# Mutating a minibinder against a Corynebacterium PE domain protein

A phenylalanine juts from one of the target's helices, with alanines and a valine nearby and an arginine one turn away. It belongs to a long, mostly helical site on a PE domain-containing protein from Corynebacterium pyruviciproducens. A 94-residue minibinder lays its third helix along that site.

The target sequence is: MRIETGGAHRSLKRLRAELEALIEELHGSAPTVTSDMLGEGFASQAGIIVQQLHAIHEENIRRAEAFLEAVTRADEQVTQFERQDEEHSEVLAGVDGGGEA

The binder starts as: SLSPEQREALRRIPESAPEVREAGERAPDDPSSRDFVRAAAEFLLEQAAVSSKLDRIADEIRREILDADPQRDADFVRRLLDEAGLPADFAVSR

This is the structural model for those sequences.
């Protein structure tokens, strides 16, 4: 029993949808703090913290986008494999296309 | 030039970001300083949850791409994982 292509395609589509949702969530959740919220005496330290928060946010976005690209490429390869498998079945049943009886 | 109290206010942040925890240690009486610390801590907790989901997705990608089809172009997959993922040494196990 080979559910390799069907199961893999479903898993990859689920991961793709999850990654797309994460990316949208990340774009809506950028840091809102600014370096002047801690006052003049802390502006330099607040700036470092704000920069670090943006770096963490950007890192998560980059990871999610890279994973989305990897899943999309893998799903394309699974689809191409399914086409070859379908062509093999078509060759076997190509003379009988359209209901024989 | 920073007061000890201001330094303490910056130290009250979750352990995952020592500089933010250091910034939040003891909030000044200013509402703006409390808002800064609270918003930063909430953001870091949200990002940690996203990072955990990405770690799980990375494991599933590895299983679906690398382990399930060993004849696939390993160079292609390895390149994508290398560019996307930080070195595994930066994956927080704690």
């Amino acid at each position: 029993m080979r559910i390799e292509t069907g199961g893999a395609h479903r898993s990859l589509k689920r991961l793709r949808a999850e990654l797309e949702a994460l990316i949208e969530e990340l774009h809506g959740s950028a840091p809102t703090v600014t370096s002047d919220m801690l006052g003049e005496g802390f502006a330099s330290q607040a700036g470092i913290i704000v920069q670090q928060l943006h770096a963490i946010h950007e890192e998560n976005i980059r990871r999610a986008e890279a994973f989305l690209e990897a899943v999309t490429r893998a799903d394309e390869q699974v689809t191409q494999f399914e086409r070859q498998d379908e062509e093999h079945s078509e060759v076997l049943a190509g003379v009988d296309g359209g209901g024989e009886a | 030039s920073l007061s000890p109290e201001q330094r303490e206010a910056l130290r009250r942040i979750p352990e995952s970001a020592p500089e933010v925890r250091e910034a939040g240690e003891r909030a000044p009486d200013d509402p703006s300083s409390r808002d800064f610390v609270r918003a930063a801590a909430e953001f870091l907790l949200e990002q940690a949850a996203v990072s955990s989901k990405l770690d799980r997705i990375a494991d599933e990608i590895r299983r679906e791409i690398l382990d399930a089809d060993p004849q696939r172009d390993a160079d292609f997959v390895r390149r994508l994982l290398d560019e996307a993922g930080l070195p595994a040494d930066f994956a927080v196990s704690r």

Every structure and binding outcome here comes from computation, and none has been measured. A script picks the mutations, always in the binder. Each variant is compared with the working design, the best one found up to that point.

## L2V/A68Q

Binder L2 has no lasting contact with the target, and A68 grazes target E4. Does predicted binding rise after L2V/A68Q?

No, it stays flat. V2 remains unengaged and Q68 only brushes target A8, so both positions seem peripheral.

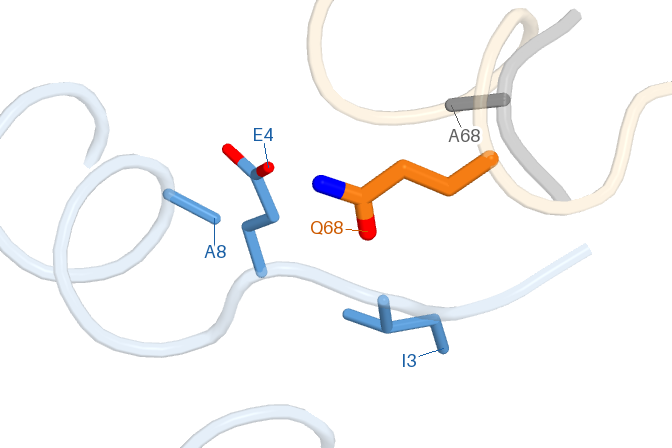
A68Q beside target I3, E4 and A8, with the old side chain in gray, the new one in orange and target residues in blue. Only one of the repeated predictions is pictured each time, with dashes for its possible hydrogen bonds; the text follows the consensus of the predictions, so the two can differ.

## L10A/Q47W

Binder L10 is away from the interface, while Q47 rests against target I56 and H57 and hydrogen-bonds to N60. Does L10A/Q47W reduce predicted binding?

No, binding holds. A10 stays clear. W47 lies against target I56 and N60 and hydrogen-bonds to the I56 backbone, which may compensate for the glutamine's lost bonds. The working design is unchanged.

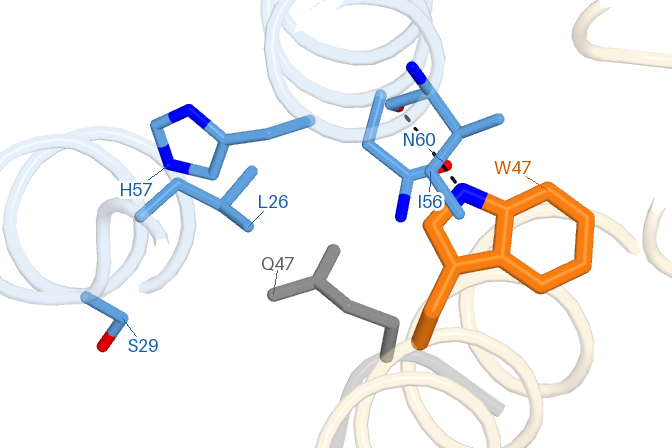
Q47W with target I56, H57 and N60.

## V50W/L54H/F76D

Binder V50 nestles against target L22, L26 and N60, L54 against N60, R63, A64 and F67, and F76 against R73. Is V50W/L54H/F76D predicted to improve on the working design?

No, it is a large step backward. W50 trades target N60 for E25, H54 keeps the leucine's neighbors, and D76 loses contact. A bulky ring and a polar one may fit poorly in this largely hydrophobic stretch, though the three mutations cannot be separated.

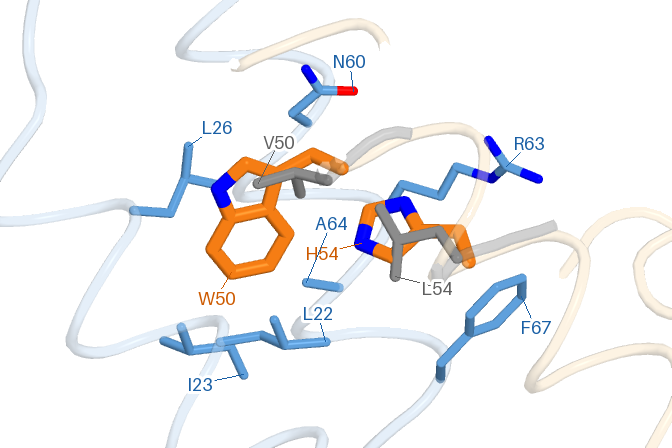
V50W and L54H among target L22, L26, N60 and F67.

## S32F/F36Y/A39L

Binder S32 hydrogen-bonds to the target's M37 backbone, and A39 skims V33. F36 sits among target V33, M37, L38, A46, I49 and V50. Is S32F/F36Y/A39L a stronger binder, a weaker one or unchanged in the model?

A weaker binder. F32 and L39 both reach target M37, while Y36 hydrogen-bonds to the A46 backbone and loses V50. The greasy pocket may dislike a hydroxyl, or the enlarged side chains may crowd it.

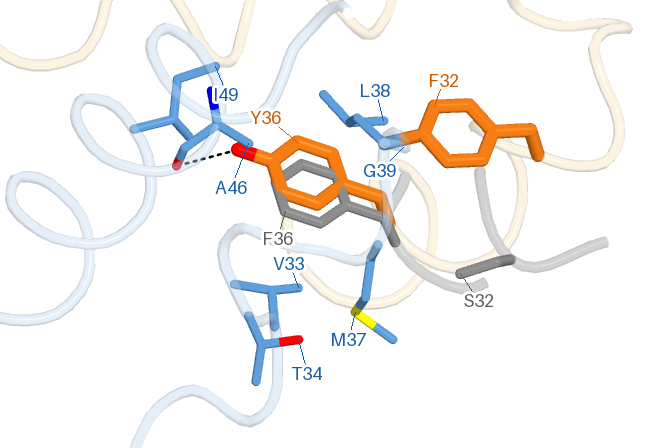
S32F and F36Y near target V33, M37, L38, A46 and I49.

## V20I/L54Q

Binder V20 just reaches target I49, and L54 lies between N60 and F67. Does predicted binding rise with V20I/L54Q?

No, it stays level, and neither mutation is kept. I20 settles onto target I49. Q54 gives up A64 and F67 but touches L22 and hydrogen-bonds to the N60 backbone, while binder F90 meets F67. Position 54 can apparently accept a neutral polar residue, at least in this company.

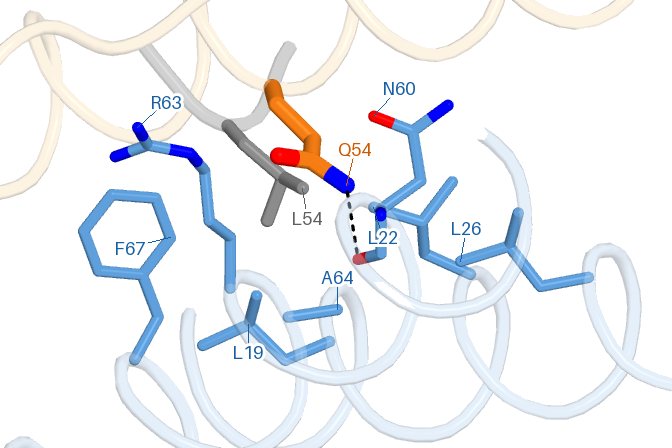
L54Q with target L22, N60, R63 and F67.

## S51W/L54K/I65V

Binder S51 hydrogen-bonds to target R63, L54 also touches that arginine, and I65 contacts target A74. Does S51W/L54K/I65V reduce predicted binding?

Yes, sharply. The binder moves, and none of the new residues holds a steady contact. A lysine beside target R63 could be repelled, and the tryptophan may be too large, but neither is tested alone.

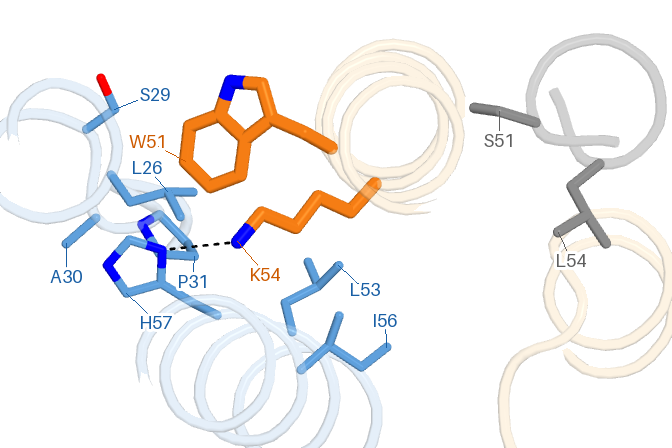
S51W and L54K with target L26, P31, L53 and H57, the old binder overlaid on the new pose.

## I61M/A68E/F76L

Binder I61 leans on target F67 and V71, A68 grazes E4, and F76 meets R73. Is I61M/A68E/F76L expected to beat the working design?

No, they are roughly equal. M61 touches target A70 and V71, plausibly preserving the hydrophobic cover there. E68 and L76 make only glancing contacts, suggesting that the ring at 76 is dispensable.

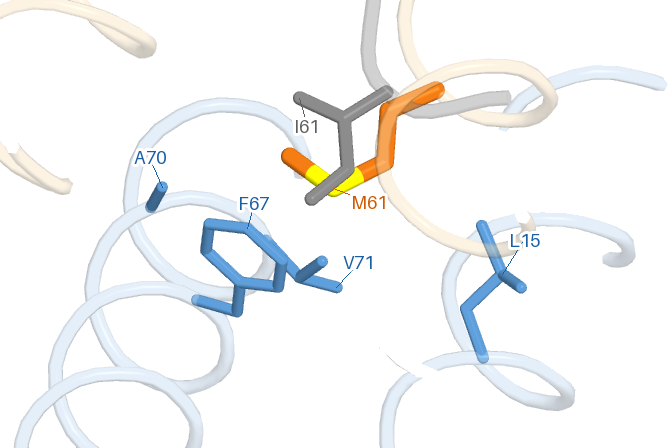
I61M near target F67, A70 and V71.

## L10P/A39E/F76A

Binder L10 has no partner, A39 skims target V33, and F76 rests on target R73. Does the model sort L10P/A39E/F76A as stronger, weaker or unchanged?

Unchanged, so the starting sequence remains the working design. P10 makes no contact, E39 lies against target V33, and A76 only brushes Q77. Binder L80 picks up target R73, perhaps covering for the missing ring.

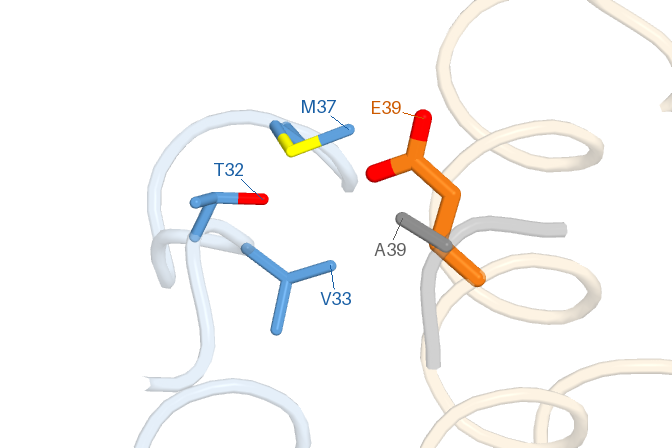
A39E beside target T32, V33 and M37.

## V50D/A84Y

Binder V50 touches target L22, L26 and N60, and A84 sits against target A66 and F67. Does predicted binding rise after V50D/A84Y?

No, it falls steeply, and the model cannot place the binder reliably. Burying an aspartate between leucines would be costly, making V50D the likelier culprit, though the tyrosine could contribute.

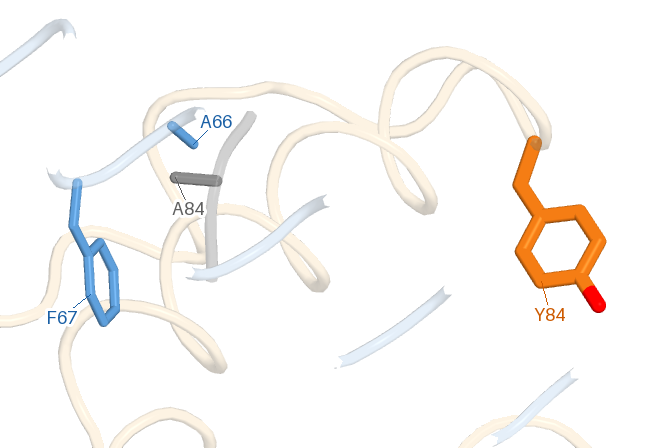
A84Y near target A66 and F67, with the variant overlaid on the earlier design's pose.

## P18E/A74P/L80A

Binder P18 and A74 make no lasting target contacts, and L80 touches target A70. Does P18E/A74P/L80A reduce predicted binding?

No, it increases it, and this variant becomes the working design. Binder E18 and P74 stay off the target, while A80 touches target A66. Elsewhere, binder I13 gains target I56, F36 gains T34, and S32 loses its hydrogen bond. These contacts do not clearly explain the gain. A loop stiffened by proline or a better-seated fourth helix is possible.

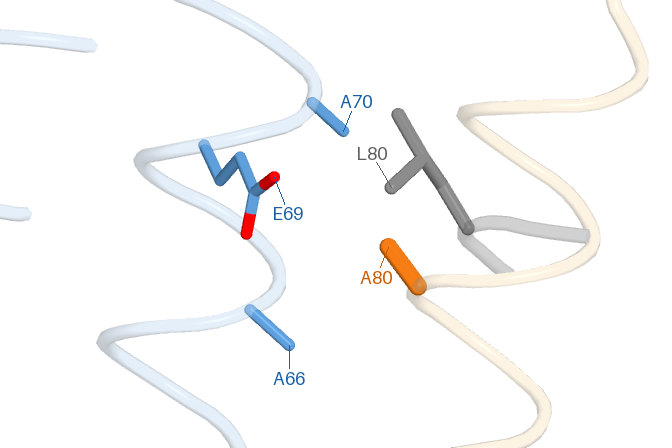
L80A with target A66, E69 and A70.

## Q47I/L54S/D55Y

Binder Q47 hydrogen-bonds to target N60, L54 spans L22 to F67, and D55 forms a salt bridge with R63. Is Q47I/L54S/D55Y a predicted improvement?

No, it is far worse, with no trustworthy arrangement of the complex. The variant removes a hydrogen-bonding side chain, hydrophobic bulk and a charge partner together, probably more than the middle of the interface can spare.

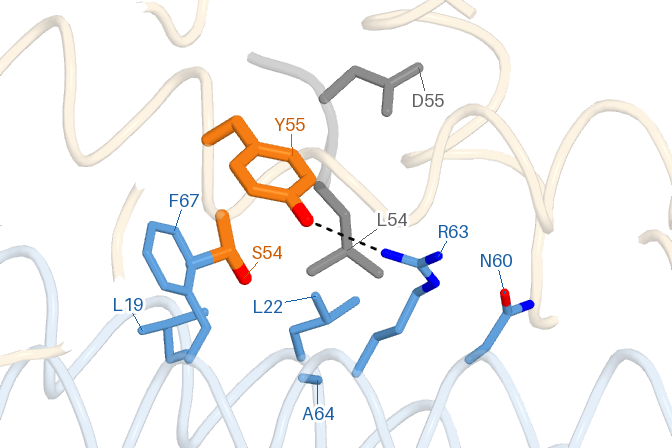
L54S and D55Y near target L22, N60, R63 and F67.

## F43W/S51E

Binder F43 fits against target P31, L53 and H57, and S51 hydrogen-bonds to R63. Is F43W/S51E computed to be stronger, weaker or no different?

No different, and it is set aside. W43 keeps those neighbors, adds target I56 and hydrogen-bonds to the S29 backbone. E51 forms a salt bridge with R63. However, binder Q47 loses target H57 and its backbone bond to N60, so gains and losses may cancel.

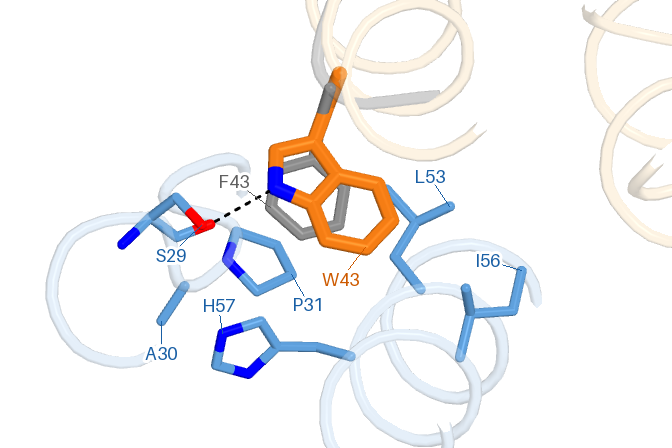
F43W among target S29, P31, L53, I56 and H57.

## F76E/A84R

Binder F76 now touches target R73, A74 and Q77, and A84 touches R63 and F67. Does predicted binding rise with F76E/A84R?

No, it stays flat. E76 loses contact and R84 hardly reaches target A66. Both positions probably lie near enough to the edge for a charge to escape into water.

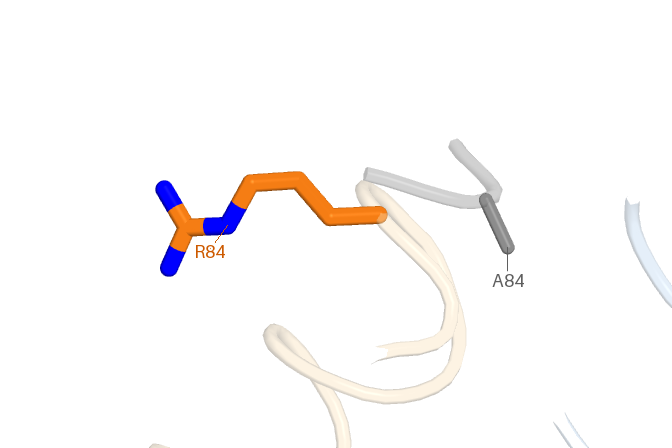
A84R, with the old binder overlaid on the new pose and no target residue near enough to draw.

## V20A/F43L/I61K

Binder V20 contacts target I49, F43 contacts P31, L53 and H57, and I61 contacts F67 and V71. Does V20A/F43L/I61K reduce predicted binding?

Yes, by a wide margin, and the binder sits differently. A20 keeps target I49, but L43 loses H57, and K61 leaves F67 and V71 to end up near the like-charged R14. Since a variant with methionine at 61 holds up, the charge is a reasonable suspect, as is losing the ring at 43.

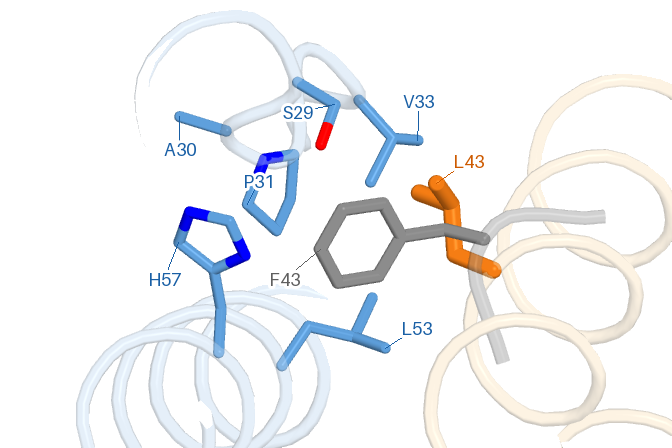
F43L with target P31, V33, L53 and H57.

## I65L/A84L

Binder I65 touches target L12 and A74, and A84 touches R63 and F67. Is I65L/A84L predicted to outdo the working design?

No, it is about equal and is not kept. L65 retains only target A74, and L84 meets E69 and A70. These modest hydrophobic swaps seem to rearrange the packing without improving it.

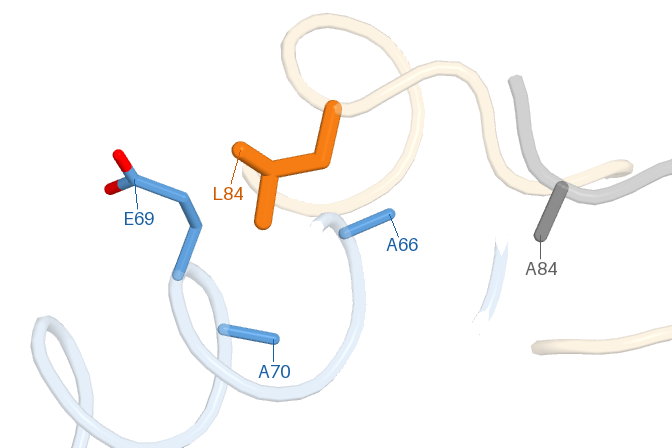
A84L near target A66, E69 and A70, with the old binder overlaid on the new pose.

## E19R/D69I

Binder E19 lies against target I49, and D69, in a loop, grazes target I3. Where does the model put E19R/D69I: stronger, weaker or unchanged?

Stronger, and both mutations join the working design. R19 covers target I48 as well as I49, and I69 rests on V78. Arginine's long aliphatic stem and isoleucine's branched side chain plausibly suit these nonpolar surfaces better than acids do. Either or both could be responsible.

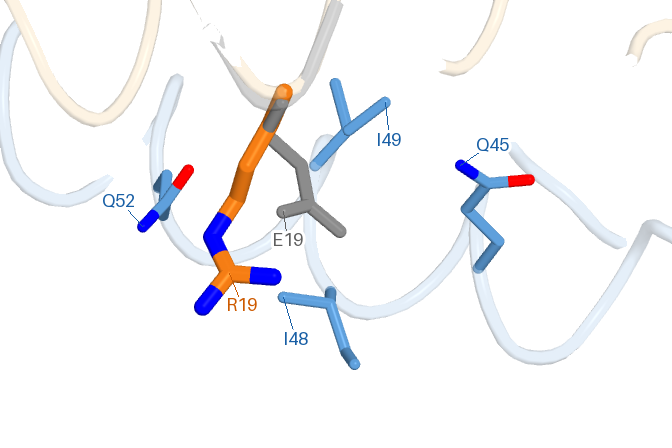
E19R with target Q45, I48, I49 and Q52.

## A27M/Q47N/L86T

Binder A27 touches target F42, Q47 touches I56 and H57 while bonding to N60, and L86 covers A66 and F67. Does predicted binding rise after A27M/Q47N/L86T?

No, it drops heavily. M27 moves to target L38, T86 loses contact, and binder R19 leaves target I48 and I49. N47 loses H57 but keeps the N60 bonds, so those bonds alone are evidently not enough. Lost hydrophobic packing at several points is the likelier cause.

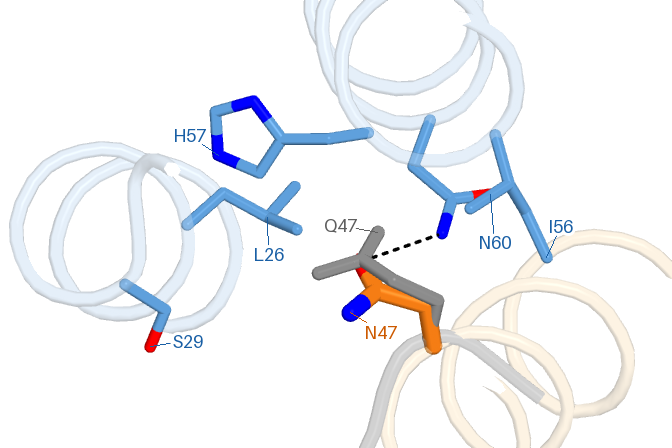
Q47N beside target I56, H57 and N60.

## The resulting design

The best design carries P18E/E19R/D69I/A74P/L80A. It is predicted to bind better than the start, with a confidently modelled interface.

Its sequence is: SLSPEQREALRRIPESAERVREAGERAPDDPSSRDFVRAAAEFLLEQAAVSSKLDRIADEIRREILDAIPQRDPDFVRRALDEAGLPADFAVSR

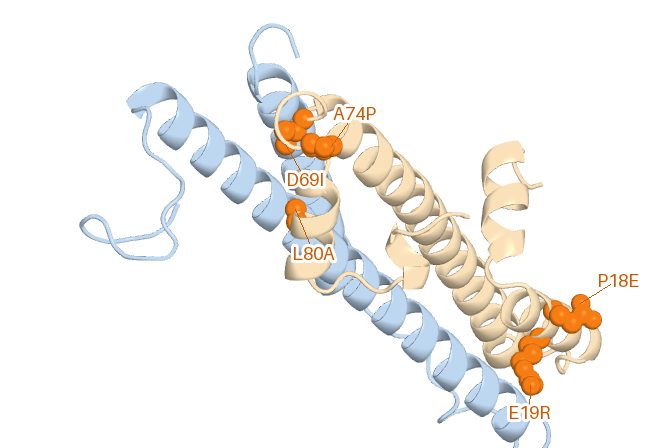
The final complex, with the target in pale blue, the binder in pale orange and side chains that differ from the start as orange spheres.

## What this target wants

The predictions favor a long helix with a hydrophobic face. Binder F36 fills the pocket around target L38 and I49, and an aromatic residue at 43 covers P31, L53 and H57. A compact nonpolar residue at 50 meets target L22 and L26. Binder L54, I61 and L86 gather around target F67, although variants with glutamine at 54 or methionine at 61 hold level.

Polar partners accompany that face. Binder Q47 bonds to target N60, with tryptophan a tolerated alternative, while S51 and D55 engage target R63. Toward the ends, the predictions favor R19 and I69, taken together, over acids beside target I48, I49 and V78. Binder positions 10, 68 and 76 appear forgiving.

The model disfavors variants with aspartate or tryptophan at 50, histidine, lysine or serine at 54, lysine at 61, isoleucine or asparagine at 47, or extra bulk around 36. Each comes with other mutations, so these are cautions about combinations. The broad preference is to keep charge out of the hydrophobic contacts and to extend nonpolar cover at the edges.